The target was a carboxymuconolactone decarboxylase family protein.

Target sequence: MIDERFEAGMNVINELFPPTDGQEKPQPPYPEEIAADFAKFSVSTVMGDIWGREGLDKSKRALITIGALTVMDKPQQLKSYIEAALTLGVSRSEISEAIMHVSMYGGVPSAIQALAVAKEVFES

Starting nanobody, numbered sequentially along the chain: QVQLVESGGGSVQAGGSLRLSCAASGYTASLRIMGWFRQAPGKEREGVAALIYSLGITYYADSVKGRFTVSLDNAKNTVYLQMNSLKPEDTALYYCAAARGYSPKGLDEGIYDYWGQGTQVTVSA

Backbone model:
């Protein structure tokens, strides 16, 4: 039986993180005992239930997500969502301004690290 | 592009085991799903097993659950189908297939972009 929330989430993943001939992550970073269940849960909720909502464009959701991950100091996840934002057509300038914007709320040290992550993505 | 080559087919008595291999070559970094399909004489091709690379998710047809196991050797870009407790009904031409996009429909042949030539499996009563 096909789970509609999971299918919607898979469609969002394909949009945000389309396959490329470049590098891809080889394996999920989760323990084998839970990896499939966690993947089904997170894909269905984060991507299906939230990112799939009509009321806000995915490009704008990407900017919100970049801001939140900057403040939370989560550079690994931030790298992925900066890449997704570029895929959605968000400019390097807009991404940089989003990080600058949240520096007032999350602190300059977190913004410094996030700008370094952004530079790395832009230059890769 | 991507080239898929199956091997390991052959003849075996009922209750026996075989292990099929599917070696992928070419631009394989973009592949997301590998699947196994089979077509028995006079029947339509059907999905047998599939694996979503980075998510650790597998699918099995009800007719093979508990008997077949799909696995991946990512370093060799090779997917395997371990077939245990084989039955005459498992006799078919087995195909490997690969898809570039994610999909929850791993047993649906319509999602697959690349196909191998097939390897014959024959199970005697």

All structures and binding outcomes here were predicted by a model, not measured.

## Tyr59Arg/Arg100Ile

With Tyr59Arg/Arg100Ile, the binder was predicted to bind less avidly than the starting design, which remained the parent (the best design so far). Tyr59 in CDR2 had only grazed the target's Phe6, and Arg100 in CDR3 its Pro19. The mutant could not be placed reliably, and those light contacts did not explain the loss.

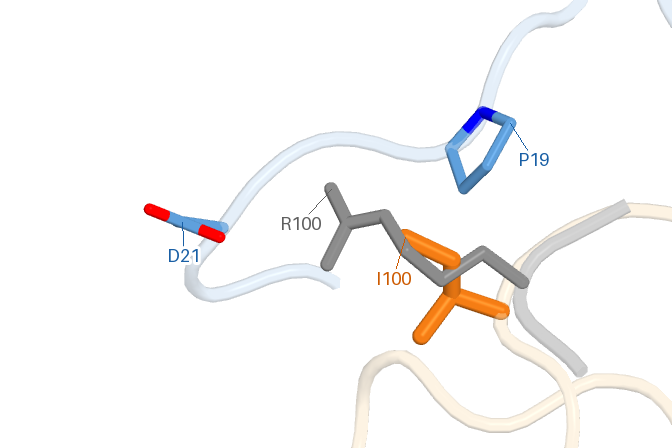
Arg100Ile near target Pro19 and Asp21, with the old side chain gray, the new one orange and target residues blue. Here and below, any dashes link polar atoms that lie close in one sampled model; the text goes by what most predictions agree on, which may be fewer bonds.

## Ser54Ala

With Ser54Ala, predicted binding came out about equal to the parent's. The CDR2 serine had brushed the target's Gln27 and Pro28, while alanine rested against Pro26 in the same loop. The hydroxyl seemed dispensable here, but the edit was not kept.

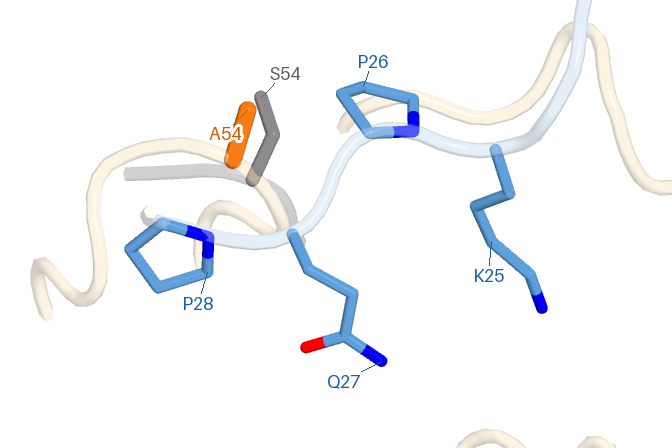
Ser54Ala beside target Lys25, Pro26, Gln27 and Pro28.

## Arg32Tyr/Tyr59Asn

For Arg32Tyr/Tyr59Asn, the model expected binding to fall. Arg32 in CDR1 had lain against the target's Pro19 and formed a salt bridge with its Glu24, which neutral tyrosine cannot do. That may have mattered more than Tyr59's faint contact with target Phe6, though the mutant's pose was uncertain.

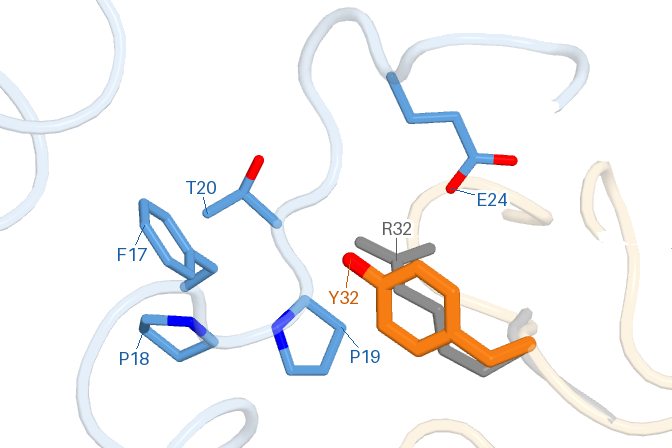
Arg32Tyr laid onto the parent's pose, near target Phe17, Pro19 and Glu24.

## Tyr27Phe/Tyr102Ala

Tyr27Phe/Tyr102Ala sent predicted binding down from the parent's. Tyr27 had leaned on the target's Asp21, while Tyr102 in CDR3 had covered Met10 and Ile13 on a target helix, its backbone hydrogen-bonded to target Asn14. No dependable pose emerged, but alanine was probably too small to cover that hydrophobic patch.

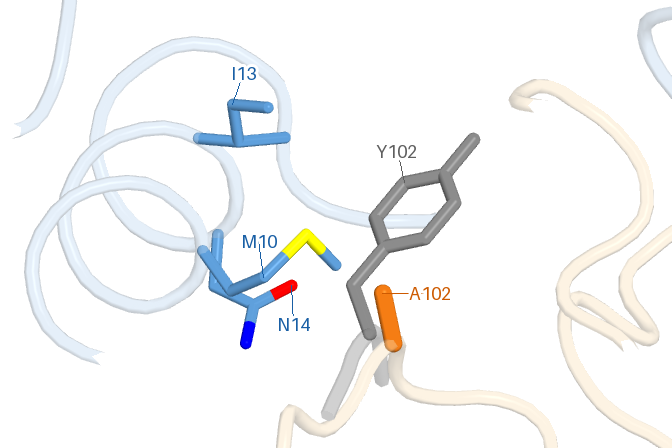
Tyr102Ala beside target Met10, Ile13 and Asn14.

## Tyr53His/Tyr102Phe

With Tyr53His/Tyr102Phe, the binder was predicted to bind more avidly, and this mutant became the parent. In CDR2, Tyr53 had hardly reached the target's Pro28, whereas the smaller histidine settled against its Gln27. Phe102 kept tyrosine's contacts, suggesting that they needed no hydroxyl.

Elsewhere, the binder's Arg32 gained hydrogen bonds to the backbone of target Phe17 and Pro18, and its Arg100 closed onto target Pro19. Neither edit could be credited alone.

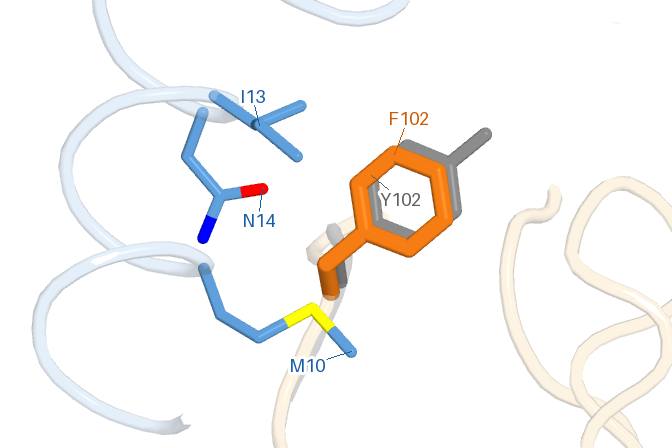
Tyr102Phe beside target Met10, Ile13 and Asn14.

## Ile52Val/Leu55Tyr

With Ile52Val/Leu55Tyr, computed binding came out far weaker than the parent's. In CDR2, Leu55 had nestled against the target's helical Met10 and Ala39, and Ile52 had just reached that methionine. A hydroxyl may have been unwelcome on this nonpolar surface, but with no reliable pose and a second edit, the cause stayed open.

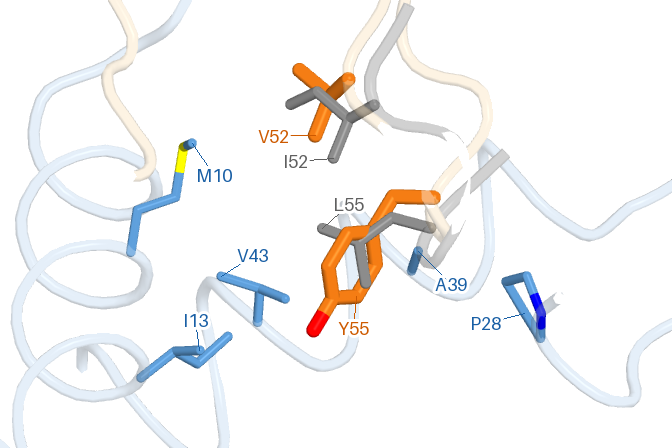
Ile52Val/Leu55Tyr near target Met10, Ala39 and Val43.

## Ala29Pro/Lys105Val

For Ala29Pro/Lys105Val, the model expected binding to drop. Ala29 had skimmed the target loop around Thr20 to Lys25, and Lys105 in CDR3 had rested on target Ile2. Proline could have constrained CDR1, or valine fallen short of the isoleucine; the modelled complex was too uncertain to tell.

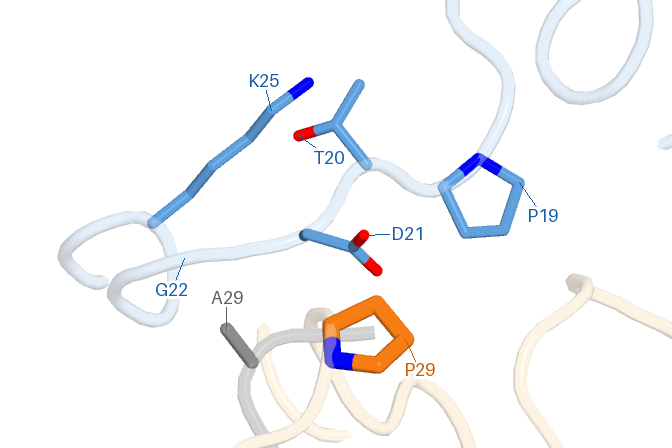
Ala29Pro near target Thr20, Asp21, Gly22 and Lys25.

## Leu55Lys/Phe102Val

Leu55Lys/Phe102Val took predicted binding far below the parent's. Both original side chains had pressed on the target's Met10, with Leu55 also meeting its Ala39 and Phe102 its Ile13. The model found no convincing placement, plausibly because one hydrophobic patch was both offered a charge and stripped of an aromatic partner.

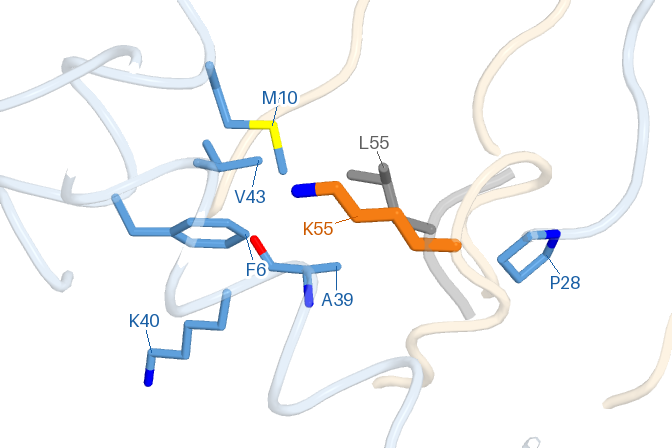
Leu55Lys laid onto the parent's pose, near target Met10, Ala39 and Lys40.

## Ser30Met/Ser54His

With Ser30Met/Ser54His, the binder was predicted to bind far less avidly. Both serines had lightly touched the target's long loop, Ser30 at its Pro19 and Thr20, and Ser54 at its Pro26 and Pro28. Larger side chains may have crowded that loop, although there was no trustworthy pose to show it.

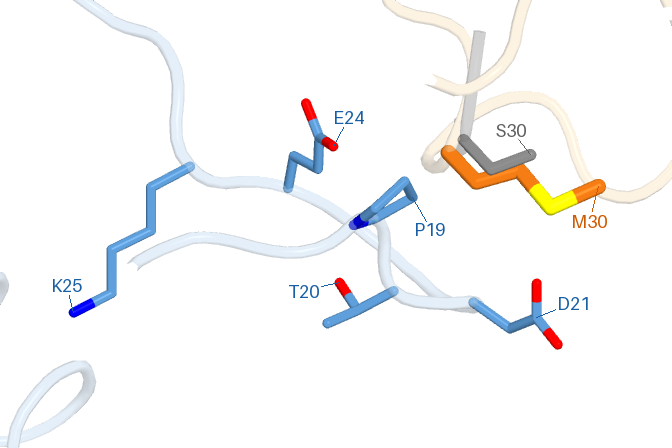
Ser30Met near target Pro19, Thr20 and Asp21.

## Phe102Tyr/Lys105Arg

With Phe102Tyr/Lys105Arg, predicted binding came out stronger than the parent's, and both edits were kept. The restored Tyr102 made the same contacts as phenylalanine. Arg105 still lay against the target's Ile2 and added a salt bridge to its Glu7, perhaps helped by arginine's longer reach. That bridge was a plausible contributor, though the edit was not tested alone.

The binder's Arg32 also traded its hydrogen bond to the target's Pro18 backbone for one to target Asn14. Its Arg100 gained one to the backbone of target Pro19, and its His53 eased off target Gln27.

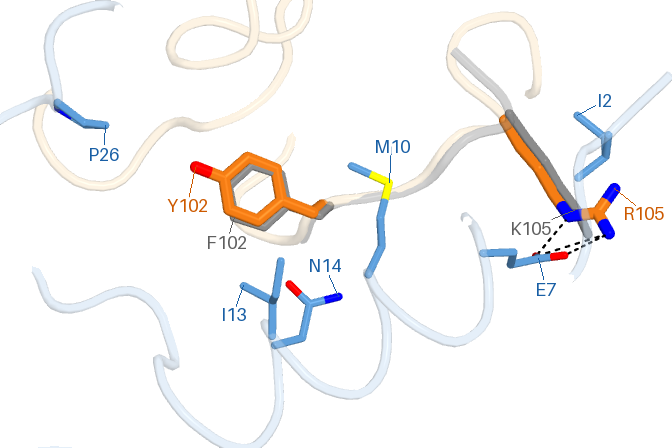
Phe102Tyr/Lys105Arg with target Ile2, Glu7, Met10, Ile13 and Asn14.

## Gly101Leu

For Gly101Leu, the model expected binding to rise sharply, and the mutant became the parent. Lacking a side chain, this CDR3 glycine had scarcely met the target's Asn14. Leucine lay against both that helical residue and Pro19 in the adjoining target loop. It apparently filled unused space between helix and loop, outweighing the loss of the hydrogen bond from binder Arg100 to the target's Pro19 backbone.

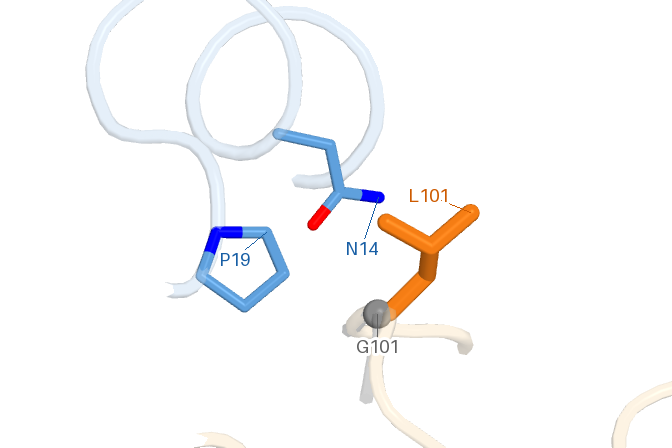
Gly101Leu beside target Asn14 and Pro19.

## Ser54Ala/Leu55Phe

Ser54Ala/Leu55Phe moved predicted binding up from the parent's, and both edits were carried forward. In this parent, Leu55 had rested only on the target's Ala39. Phenylalanine reached target Met10 as well and made a backbone-to-backbone hydrogen bond with target Ala36. Ala54 brushed the target from Pro26 to Pro29, where serine had grazed only Gln27, and binder Ala29 came away from target Gln23.

Since Ser54Ala alone had been neutral in the starting design, the broader nonpolar side chain at 55 was the likelier source of the gain.

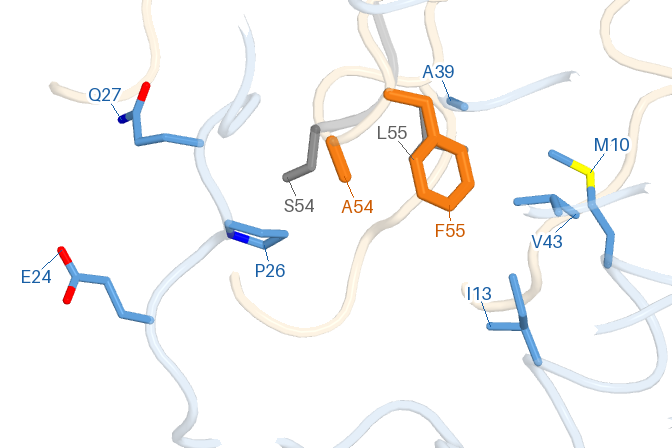
Ser54Ala/Leu55Phe near target Met10, Pro26, Gln27 and Ala39.

## Ala54Ser/Tyr102Trp

With Ala54Ser/Tyr102Trp, the binder was expected to bind less avidly. Ser54 replaced alanine's light contacts with a hydrogen bond to the target's Pro26 backbone. Trp102 kept tyrosine's contacts and also pressed on target Asn14, while binder Ile52 met target Met10.

However, the binder's Arg32 lost its hold on target Asn14, Phe17 and Pro19. The bulkier ring may have displaced it, at a cost the new contacts could not repay.

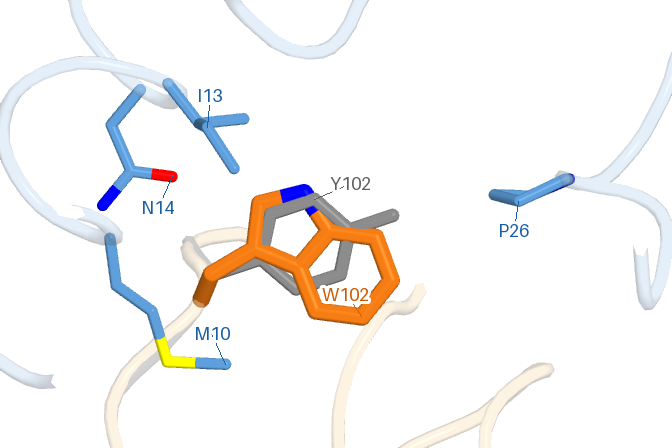
Tyr102Trp near target Met10, Ile13, Asn14 and Pro26.

## Tyr102Phe

With Tyr102Phe, modelled binding came out about level with that of the parent, which was retained. Either residue covered the target's Met10 and Ile13 and hydrogen-bonded through its backbone to target Asn14. Binder Ala29 also regained contact with target Gln23. Tested alone, the hydroxyl appeared to contribute little.

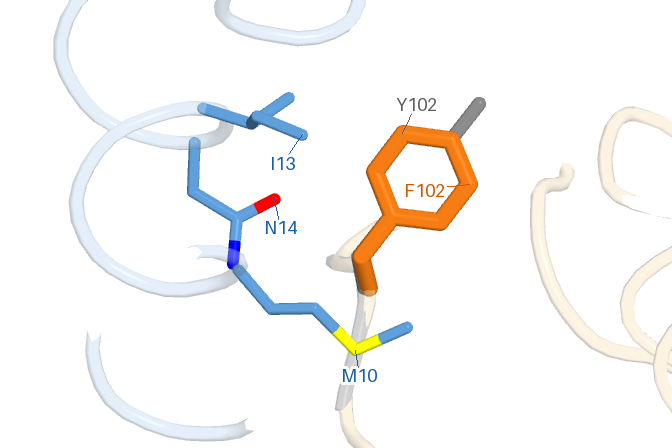
Tyr102Phe with target Met10, Ile13 and Asn14.

## Arg32Trp/Ser103Val

For Arg32Trp/Ser103Val, the model expected binding to fall steeply. Arg32 had hydrogen-bonded to the target's Asn14 and Phe17 backbone while lying on its Pro19; Ser103 had merely brushed target Met10. The mutant's position was unresolved, but a rigid indole seemed unlikely to reproduce arginine's spread of hydrogen bonds.

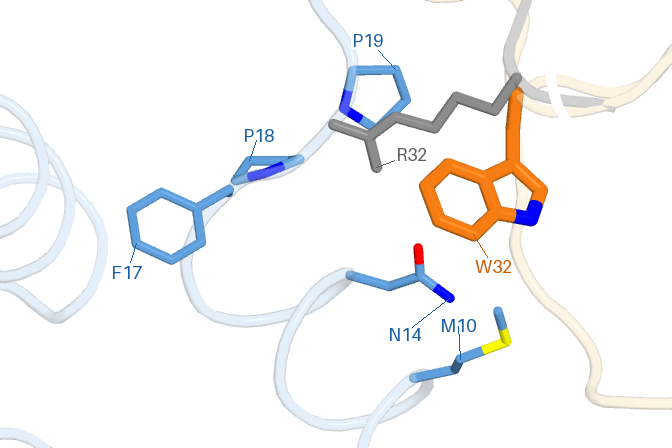
Arg32Trp laid onto the parent's pose, near target Asn14, Phe17 and Pro19.

## Tyr27Asp/Pro104Phe

Tyr27Asp/Pro104Phe drove predicted binding far below the parent's. Where Tyr27 had leaned on the target's Asp21, aspartate brought two negative charges together. Pro104 in CDR3 had fitted against target Ile2, Phe6, Glu7 and Met10, but phenylalanine met only target Asp3 and Glu7.

Binder Arg105 also left target Ile2, though binder Ala29 gained contact with target Gln23 and Lys25. Repulsion and a poorer fit could both have contributed.

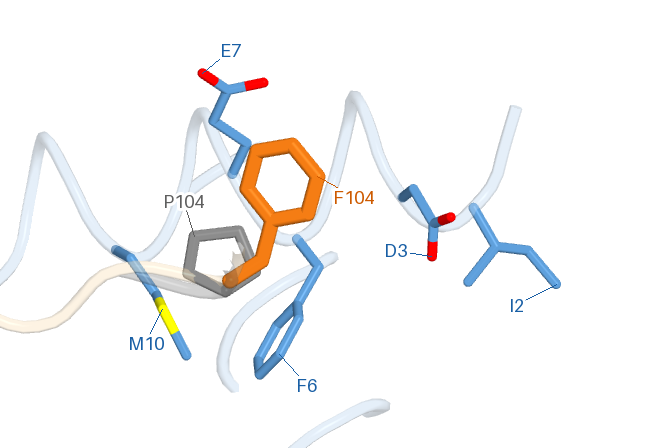
Pro104Phe near target Ile2, Asp3, Phe6, Glu7 and Met10.

## Ser103Arg/Pro104Ile

With Ser103Arg/Pro104Ile, the binder was predicted to bind much less avidly. Like serine before it, Arg103 only skimmed the target helix, now at Asn11 and Asn14 as well as Met10. Ile104 held the target's Phe6 and Glu7 but lost its Ile2 and Met10. Proline's compact ring and restrained backbone probably suited this spot, although both of its replacements came with a second edit.

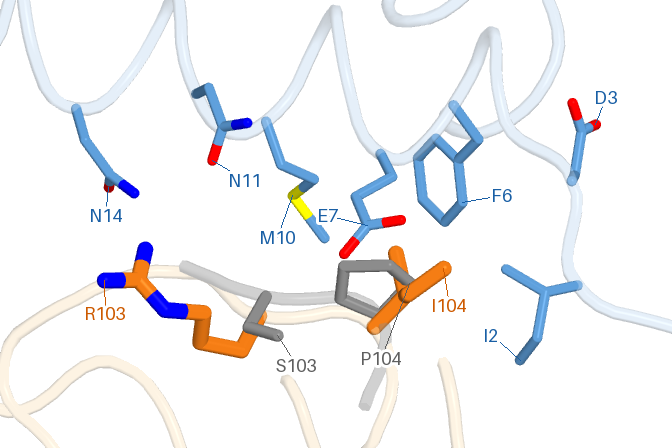
Ser103Arg/Pro104Ile near target Ile2, Phe6, Glu7, Met10 and Asn14.

## What the predictions favored

The best design was the Ser54Ala/Leu55Phe mutant, carrying Tyr53His/Ser54Ala/Leu55Phe/Gly101Leu/Lys105Arg in all. It had a confidently modelled interface and was predicted to bind far better than the start.

Final sequence: QVQLVESGGGSVQAGGSLRLSCAASGYTASLRIMGWFRQAPGKEREGVAALIHAFGITYYADSVKGRFTVSLDNAKNTVYLQMNSLKPEDTALYYCAAARLYSPRGLDEGIYDYWGQGTQVTVSA

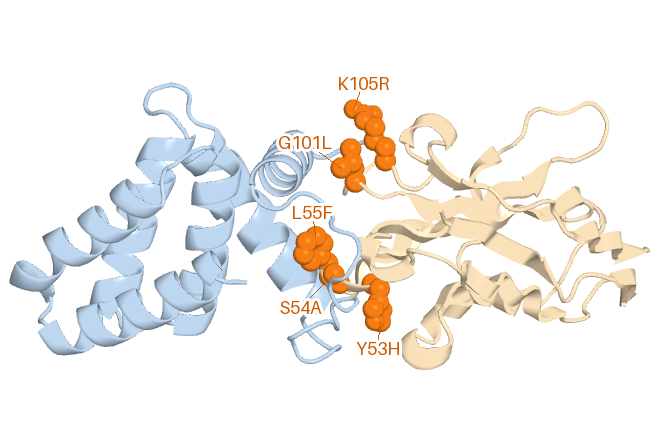
The final complex, with the target pale blue, the binder pale orange and side chains that differ from the start as orange spheres.

Against the target's helices, the predictions favored nonpolar cover around its Met10: binder Phe55, Pro104, and tyrosine or phenylalanine at 102. Alongside them, the binder's unedited Ile57 lay on target Phe6, Ala36 and Lys40, and its Arg105 paired with target Glu7.

Where the target's helix met its loop, they favored binder Leu101, the clearest single gain, and the hydrogen bonds of binder Arg32. Along the loop, the binder's Tyr27 and Arg100 met target Asp21, the latter through a salt bridge, while its His53 rested on target Pro28 and its framework Asn74 on target Lys25.

The warnings all came from paired edits and so were less certain. On the binder, the predictions favored avoiding bulk at 30 and 54, a negative charge at 27, aromatics at 32, a charge or hydroxyl at 55, a small residue or tryptophan at 102, and the loss of proline at 104.